# Fitting a minibinder to a DUF4387 protein

The starting design is a helical minibinder of 75 residues, set against a DUF4387 domain-containing protein from Actinomycetota. Every structure and binding effect described here is inferred by computation rather than observed.

Target, possibly one domain of the protein: METLRDLAKTLRSKNCDPFNTTFDVFFDDPHTYRRVKESGAINAADIAAMYGIQPDQVLGIYFLDGAMAFKVTIVKDIPSSDPDCKDVFGAHQHLQLSNVPIPERSCQ

Starting binder: QDAEAFLAELRGLSLEELFRRAAELLRELGEDYDEDGFRAAAGIDDDDEDDQRDFLIIVIYVVYRRLRRRRRRRQ

Backbone model:
Amino acid sequence: METLRDLAKTLRSKNCDPFNTTFDVFFDDPHTYRRVKESGAINAADIAAMYGIQPDQVLGIYFLDGAMAFKVTIVKDIPSSDPDCKDVFGAHQHLQLSNVPIPERSCQ
Amino acid sequence: QDAEAFLAELRGLSLEELFRRAAELLRELGEDYDEDGFRAAAGIDDDDEDDQRDFLIIVIYVVYRRLRRRRRRRQ
């Protein structure tokens, strides 16, 4: 099963303040973008589970069809300054999101 | 126009100008979009301008390339 990393052109993440992390995902093909959007794999419950947070800590998921992109913002319980946080800038936090499996499109 | 000159111009724009430019290009592309959702995602009302600027610049570039490709097909 293909993952988000296999399908996306660009995946990036950044810590926006001590507790917020933002992910931006861009595609270079409209059919691939639509497959990911319509799959339902990008949702608050699954994102929350992979990052160990509650669904209401997923502040937003926004799909912008014209740019073939989506944006996710989450709030973490551990600030970027915490000694247990290995990636202060959040540059590698997209690895978990990038491994999300994307099912084949279902036309039912 | 030259893509490098286009990107250099974008780096000089304010956050509000970047938002307006992205909205203009999206409207020209003809894609339906939720303007309120786009503004919220772009973070126009947030204090974290650097992240929102990067997002808008990429959006503008992608939509600009889609418009350029569409025009070339018509020729």

The binder's fourth helix lies across the target's strands and reaches a helical stretch around target Gly66 and Ala67. At one end, binder Asp51 and Asp54 form salt bridges with target Arg12. In the middle, binder Phe55 and Ile58 rest on target Phe26. At the other end, binder Arg66 hydrogen-bonds to the target's backbone. The binder's second and third helices add contacts around target Tyr62, Leu64 and Gly66.

Substitutions always refer to the binder. Each variant is made from the running best, initially the starting design.

## The strand face and neighboring helix

The first variant is Leu29Phe + Tyr33Ile + Ala41Asn + Ile58Glu. On the target, Leu29 touches Gly66, Tyr33 grazes Leu64, Ala41 meets Tyr62 and Lys71, and Ile58 rests on Phe26. Is this variant predicted to improve on the running best?

Result: Yes, an improvement, and all four substitutions carry forward. Glu58 keeps the contact with target Phe26 and forms a salt bridge to target Arg12, which binder Asp51 gives up. Glutamate plausibly suits this spot because its carbon stem can lie against a ring while its tip reaches a positive charge. Binder Glu31 also gains contacts with target Leu64 and Asp65, so the credit cannot be assigned to one change.

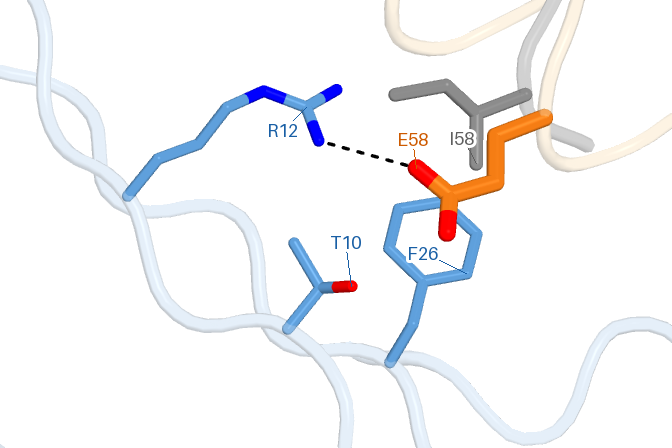
Ile58Glu beside target Thr10, Arg12 and Phe26, with the old side chain gray, the new one orange and target residues blue. These views use one predicted model apiece and draw its polar contacts as dashes; the text goes by what most predictions agree on, which may be fewer bonds.

In Asp46Asn + Val63Ala, loop residue Asp46 has no steady partner, while Val63 in the fourth helix sits against target Gly66 and Ala67. Does the pair give better predicted affinity than the running best has?

Result: No, poorer predicted affinity. Asn46 finds target Cys16, but Ala63 only brushes target Gly66, and binder Val59 loses target Leu64. Alanine may be too short to fill the space beside such small target residues.

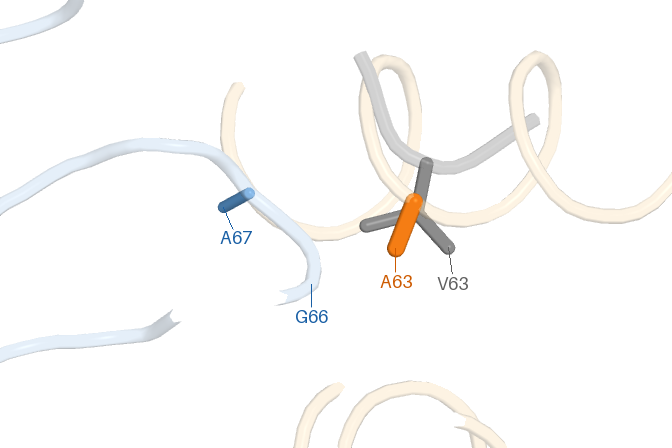
Val63Ala beside target Gly66 and Ala67.

Next comes Glu31Asp + Ile33Gln + Phe38Arg + Arg66Pro. Glu31 and Arg66 both hydrogen-bond to the backbone of target Asp65 and Gly66, Ile33 grazes target Leu64, and Phe38 covers target Tyr62 and Leu64. How does this variant stack up against the running best on predicted binding?

Result: Far behind it, with no reliable placement on the target. Proline disrupts helices and cannot supply arginine's hydrogen bonds, while Arg38 brings charge to a greasy patch. Either could contribute.

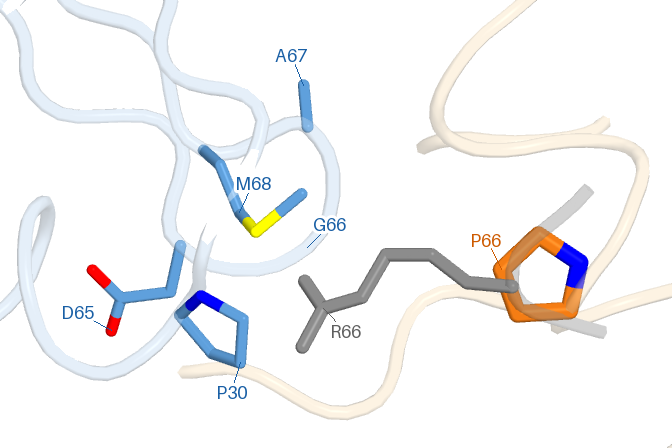
Arg66Pro near target Pro30, Asp65, Gly66, Ala67 and Met68.

## The loop before the fourth helix

Ala42Val + Ile44Leu + Asp46Asn changes the third helix and the following loop. Ala42 skims target Tyr62 and Lys71, Ile44 touches target Leu59 and Thr73, and Asp46 lacks a partner. What happens to predicted binding?

Result: Binding probably improves, making this the running best. Val42 settles against target Tyr62, Leu44 meets target Gly60 and Thr73, and binder Asn46, Asp48 and Asp51 gather around target Cys16. A closer fit along the loop may explain the gain. Asn46 is evidently tolerated, which points to Val63Ala as the earlier liability.

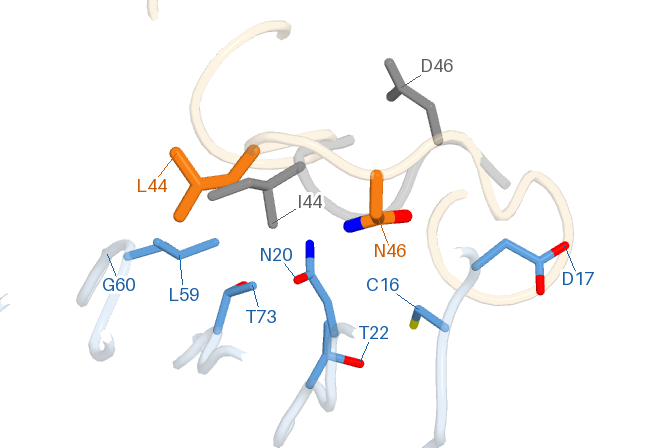
Ile44Leu + Asp46Asn among target Cys16, Asn20, Leu59, Gly60 and Thr73.

Gln1Ser + Asp45Gly alters the binder's first residue, which makes no lasting contact, and a loop residue that barely reaches target Asp17 and Asn20. Is it predicted to be an improvement on the running best?

Result: Yes, and both substitutions stay. Gly45 makes a backbone hydrogen bond to target Asn20, and binder Leu44 makes one to target Thr73, although some packing on target Gly60 and Cys16 goes. Ser1 remains unengaged. Glycine's flexibility may let the loop settle, and removing an acid near target Asp17 may also help.

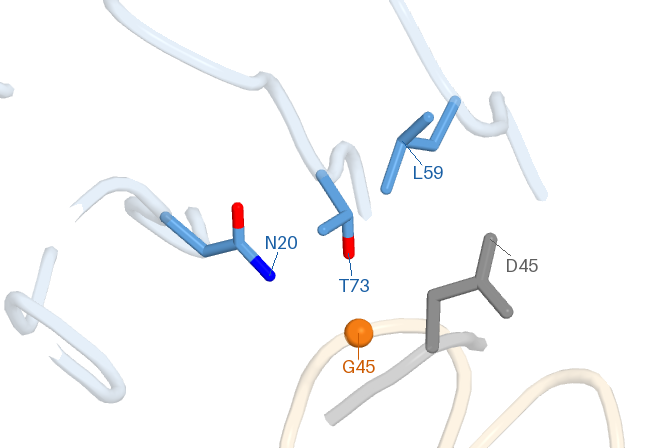
Asp45Gly with target Asn20, Leu59 and Thr73.

## Along the fourth helix

In Asp32Pro + Asp54Glu, loop residue Asp32 has no steady target contact, and Asp54 now only just reaches target Arg12. Does this raise predicted affinity over the running best?

Result: No, about equal predicted affinity, so neither is kept. The longer Glu54 lies against target Arg12 and forms a salt bridge, while Pro32 finds no partner. The contacts do not explain why the bridge brings no net gain.

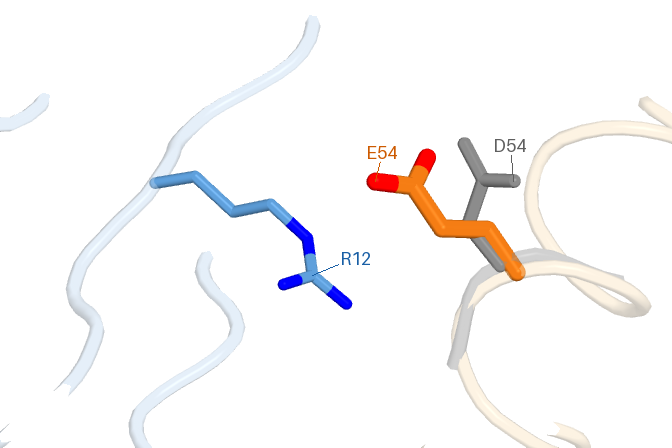
Asp54Glu beside target Arg12.

Phe38Val + Val62Ile shrinks the third-helix residue covering target Tyr62 and Leu64, and enlarges one touching target Ala67. How does its modelled binding compare with the running best?

Result: Behind it. Ile62 adds a contact with target Phe26, but Val38 loses steady contact altogether. The extra carbon at position 62 probably cannot make up for the missing aromatic ring.

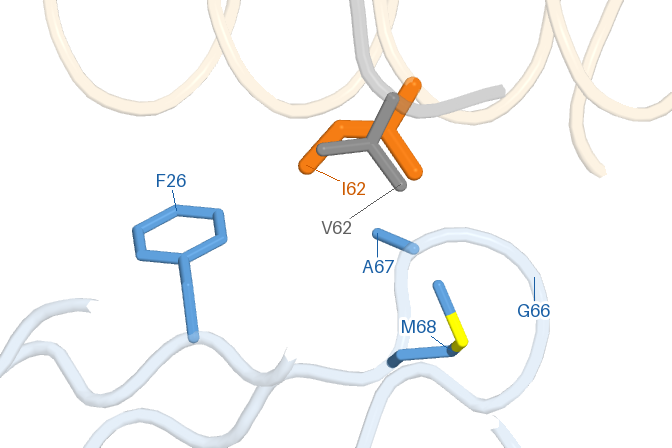
Val62Ile among target Phe26, Gly66, Ala67 and Met68.

Leu26Tyr + Phe55Trp enlarges two side chains. Leu26, in the second helix, touches target Leu64 and Gly66, while Phe55 sits among target Asp24, Phe26, Leu64 and Lys71. What is binding expected to do?

Result: It probably deteriorates sharply. Tyr26 hydrogen-bonds to the backbone of target Ala67, and binder Asp47 pairs with target Lys71. However, Trp55 loses target Phe26, and binder Phe38 loses target Tyr62 and Leu64. The added bulk may displace the central packing.

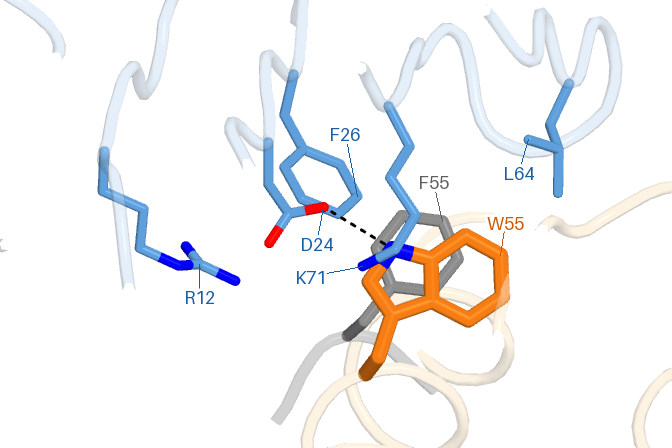
Phe55Trp among target Arg12, Asp24, Phe26, Leu64 and Lys71.

Asp50Leu + Phe55Tyr replaces an acid that skims target Lys14 and adds a hydroxyl to that same central ring. Is this predicted to improve on the running best?

Result: No, roughly equal, and the running best stands. Leu50 has no steady partner. Tyr55 retains target Asp24, Phe26 and Lys71 but loses Leu64, suggesting that a similarly sized ring can do much the same job.

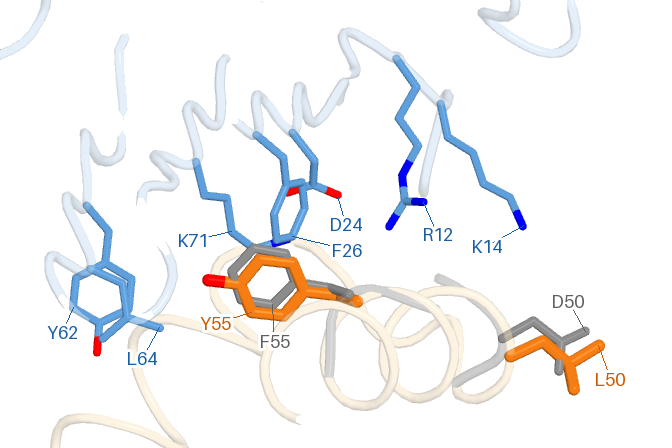
Asp50Leu + Phe55Tyr with target Lys14, Asp24, Phe26, Leu64 and Lys71.

## Around the target's Leu64 and Gly66

Leu26Ile + Glu31Met + Asp48Glu + Phe55Tyr includes the tyrosine again. Leu26 touches target Leu64 and Gly66, Glu31 bonds to the nearby target backbone, Asp48 is unengaged, and Phe55 fills its central site. Does this give better computed affinity?

Result: No, much poorer computed affinity. Ile26 loses contact, Met31 touches target Asp65 and Gly66 without hydrogen bonds, Glu48 stays unengaged, and Tyr55 keeps only target Asp24 and Phe26. Since Tyr55 was tolerated before, positions 26 and 31 are the likelier causes.

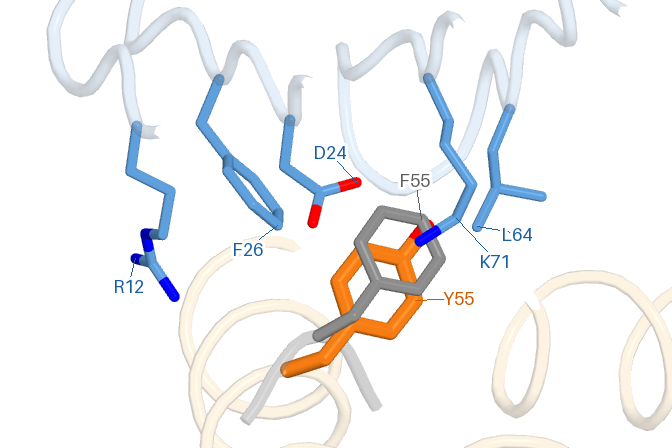
Phe55Tyr among target Arg12, Asp24, Phe26, Leu64 and Lys71.

Glu31Asp + Leu44Phe + Asp51Ser + Arg66Tyr spans the interface. Glu31 and Arg66 hold the backbone of target Asp65 and Gly66, Leu44 contacts target Leu59 and Thr73, and Asp51 pairs with target Lys71. Where does it stand on predicted binding?

Result: Far behind the running best, with no dependable bound arrangement. Shortening Glu31 and replacing Arg66 may undo both grips on the target backbone, though the lost charge at 51 or extra bulk at 44 could also matter.

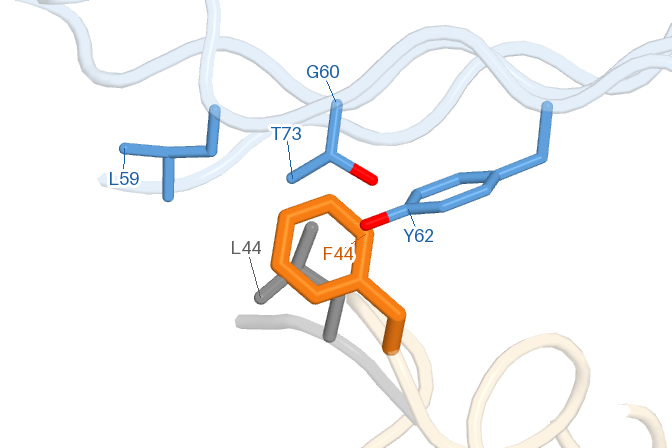
Leu44Phe near target Leu59, Gly60, Tyr62 and Thr73.

## The patch around the target's Phe26

Now take Val42Tyr + Phe55Lys + Glu58Met + Val59Met. Val42 lightly touches target Tyr62 and Lys71. The other three all rest on target Phe26, and Glu58 also bonds to target Thr10 and Arg12. What happens to predicted binding?

Result: It probably deteriorates a great deal. Tyr42 gains packing on target Tyr62, Leu64 and Lys71, and Lys55 pairs with target Asp24. But Lys55 and Met59 leave target Phe26, and Met58 loses the polar links. The new contacts seem a poor trade for these.

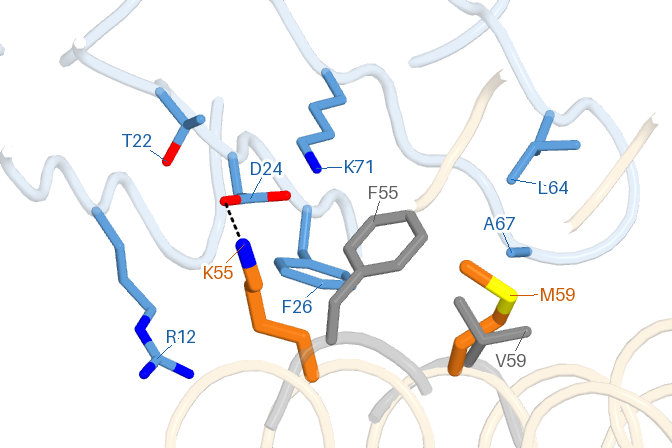
Phe55Lys + Val59Met with target Asp24, Phe26, Leu64, Ala67 and Lys71.

Glu58His + Val63Ala replaces that same glutamate and trims the valine against target Ala67. Is it predicted to be an improvement on the running best?

Result: No, a step backward. His58 keeps target Phe26 but loses Thr10 and Arg12, as might be expected of a mostly neutral side chain. Ala63 again barely reaches target Gly66, and binder Val59 again loses target Leu64. Both substitutions may carry a cost.

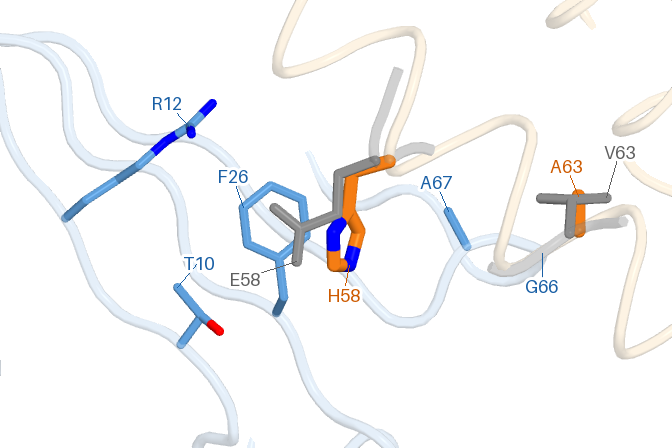
Glu58His + Val63Ala with target Thr10, Arg12, Phe26, Gly66 and Ala67.

In Asp48Ala + Asp54Glu + Val59Asn + Arg66Met, Asp48 is unengaged and Asp54 grazes target Arg12. Val59 sits among target Phe26, Leu64 and Ala67, and Arg66 bonds to the target backbone beside Met68. Does predicted affinity rise?

Result: No, it falls steeply, and the binder cannot be placed with confidence. Asn59 puts a polar group in a hydrophobic site, and methionine cannot reproduce arginine's hydrogen bonds. Both are plausible causes.

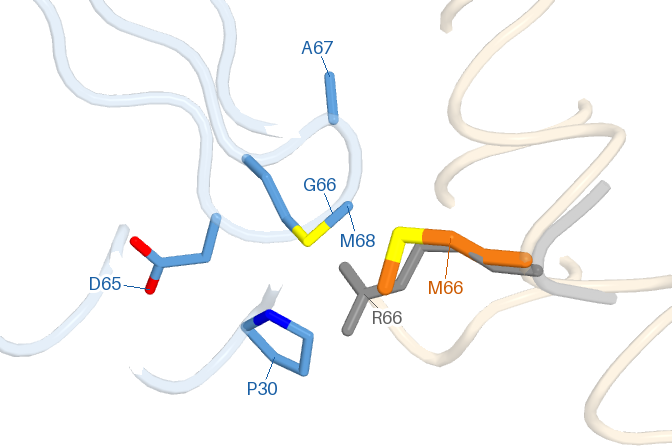
Arg66Met laid onto the earlier design's pose, near target Pro30, Asp65, Gly66, Ala67 and Met68.

## Near the target's Arg12, Lys14 and Cys16

Phe19Tyr + Asp36Ala + Asp54Glu + Ile60Ala changes three helical residues with no steady target contact, along with Asp54 at the fringe of target Arg12. How does it stack up on modelled binding?

Result: Ahead of the running best, and all four carry forward. Glu54 now forms salt bridges to both Arg12 and Lys14 of the target, while the others remain unengaged. Its extra reach may help, but Glu54 brought no net gain alongside Pro32, so the accompanying substitutions may matter, perhaps through the binder's fold.

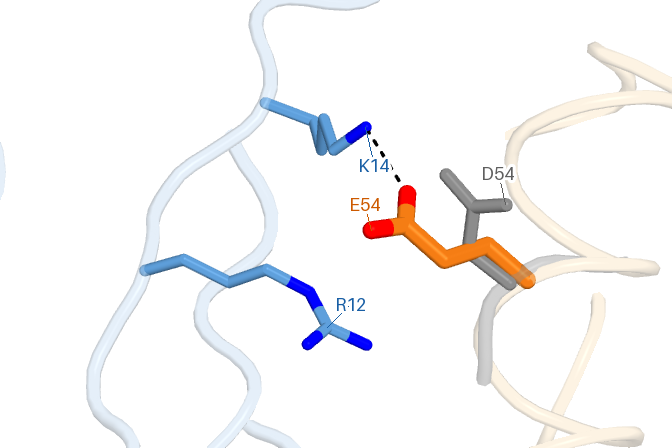
Asp54Glu with target Arg12 and Lys14.

Gly45Gln + Asn46Tyr enlarges two loop residues. Gly45 makes a backbone hydrogen bond to target Asn20, and Asn46 touches target Cys16. What is binding predicted to do?

Result: It probably deteriorates. Gln45 preserves the backbone bond, but Tyr46 trades target Cys16 for Asn20, and binder Leu44 loses its hydrogen bond to target Thr73. Larger residues may pull the loop out of position.

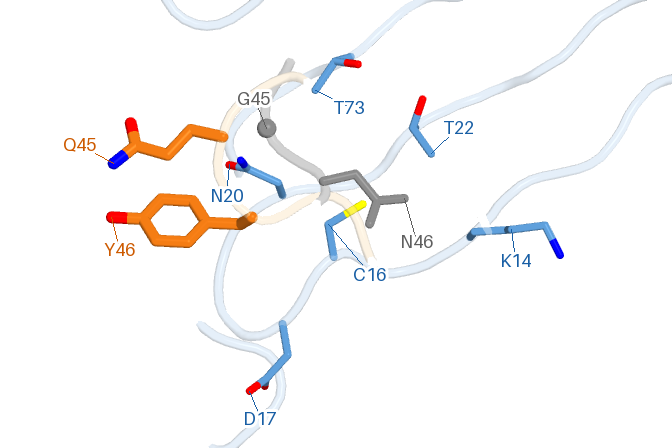
Gly45Gln + Asn46Tyr among target Lys14, Cys16, Asp17, Asn20 and Thr73.

## What this target wants

The overall best is the design produced by Phe19Tyr + Asp36Ala + Asp54Glu + Ile60Ala, on top of the substitutions kept earlier. It is predicted to bind far better than the start, with a confidently modelled interface.

Its sequence: SDAEAFLAELRGLSLEELYRRAAELLREFGEDIDEAGFRANVGLGNDDEDDQREFLIEVAYVVYRRLRRRRRRRQ

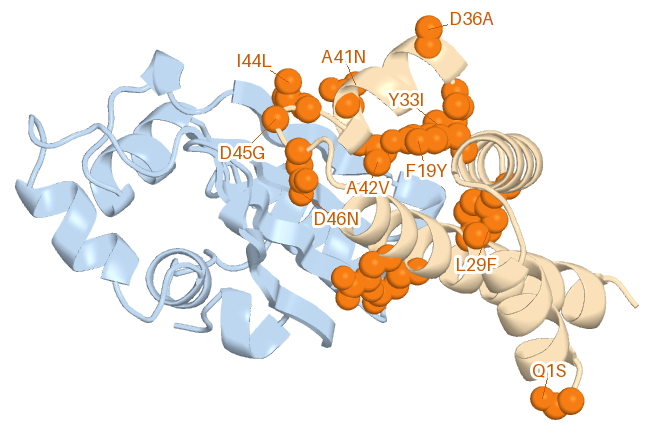
The whole final complex, with the target pale blue, the binder pale orange and side chains that differ from the start as orange spheres.

The predictions favor a hydrophobic center with polar anchors around it, though every variant combines substitutions, so individual preferences remain inferences. Against target Phe26, Tyr62, Leu64 and Ala67, the binder does best with phenyl-sized rings at 38 and 55 and nonpolar side chains like valine at 59, 62 and 63. Binder Leu26 and Phe29 cover target Gly66.

Facing target Arg12 and Lys14, the favored binder residues are acidic: Asp51, Glu54 and Glu58. At the opposite end, binder Glu31 and Arg66 hydrogen-bond to the backbone of target Asp65 and Gly66, and every variant replacing either fares far worse. In the binder's loop, Leu44, Gly45 and Asn46 fit against target Thr73, Asn20 and Cys16.

The predictions argue against shrinking binder positions 38 or 63, crowding 26, 55 or the loop, putting lysine at 55 or asparagine at 59, and removing the charge at 58. New contacts elsewhere repeatedly fail to make up for disturbing this central packing and its anchors.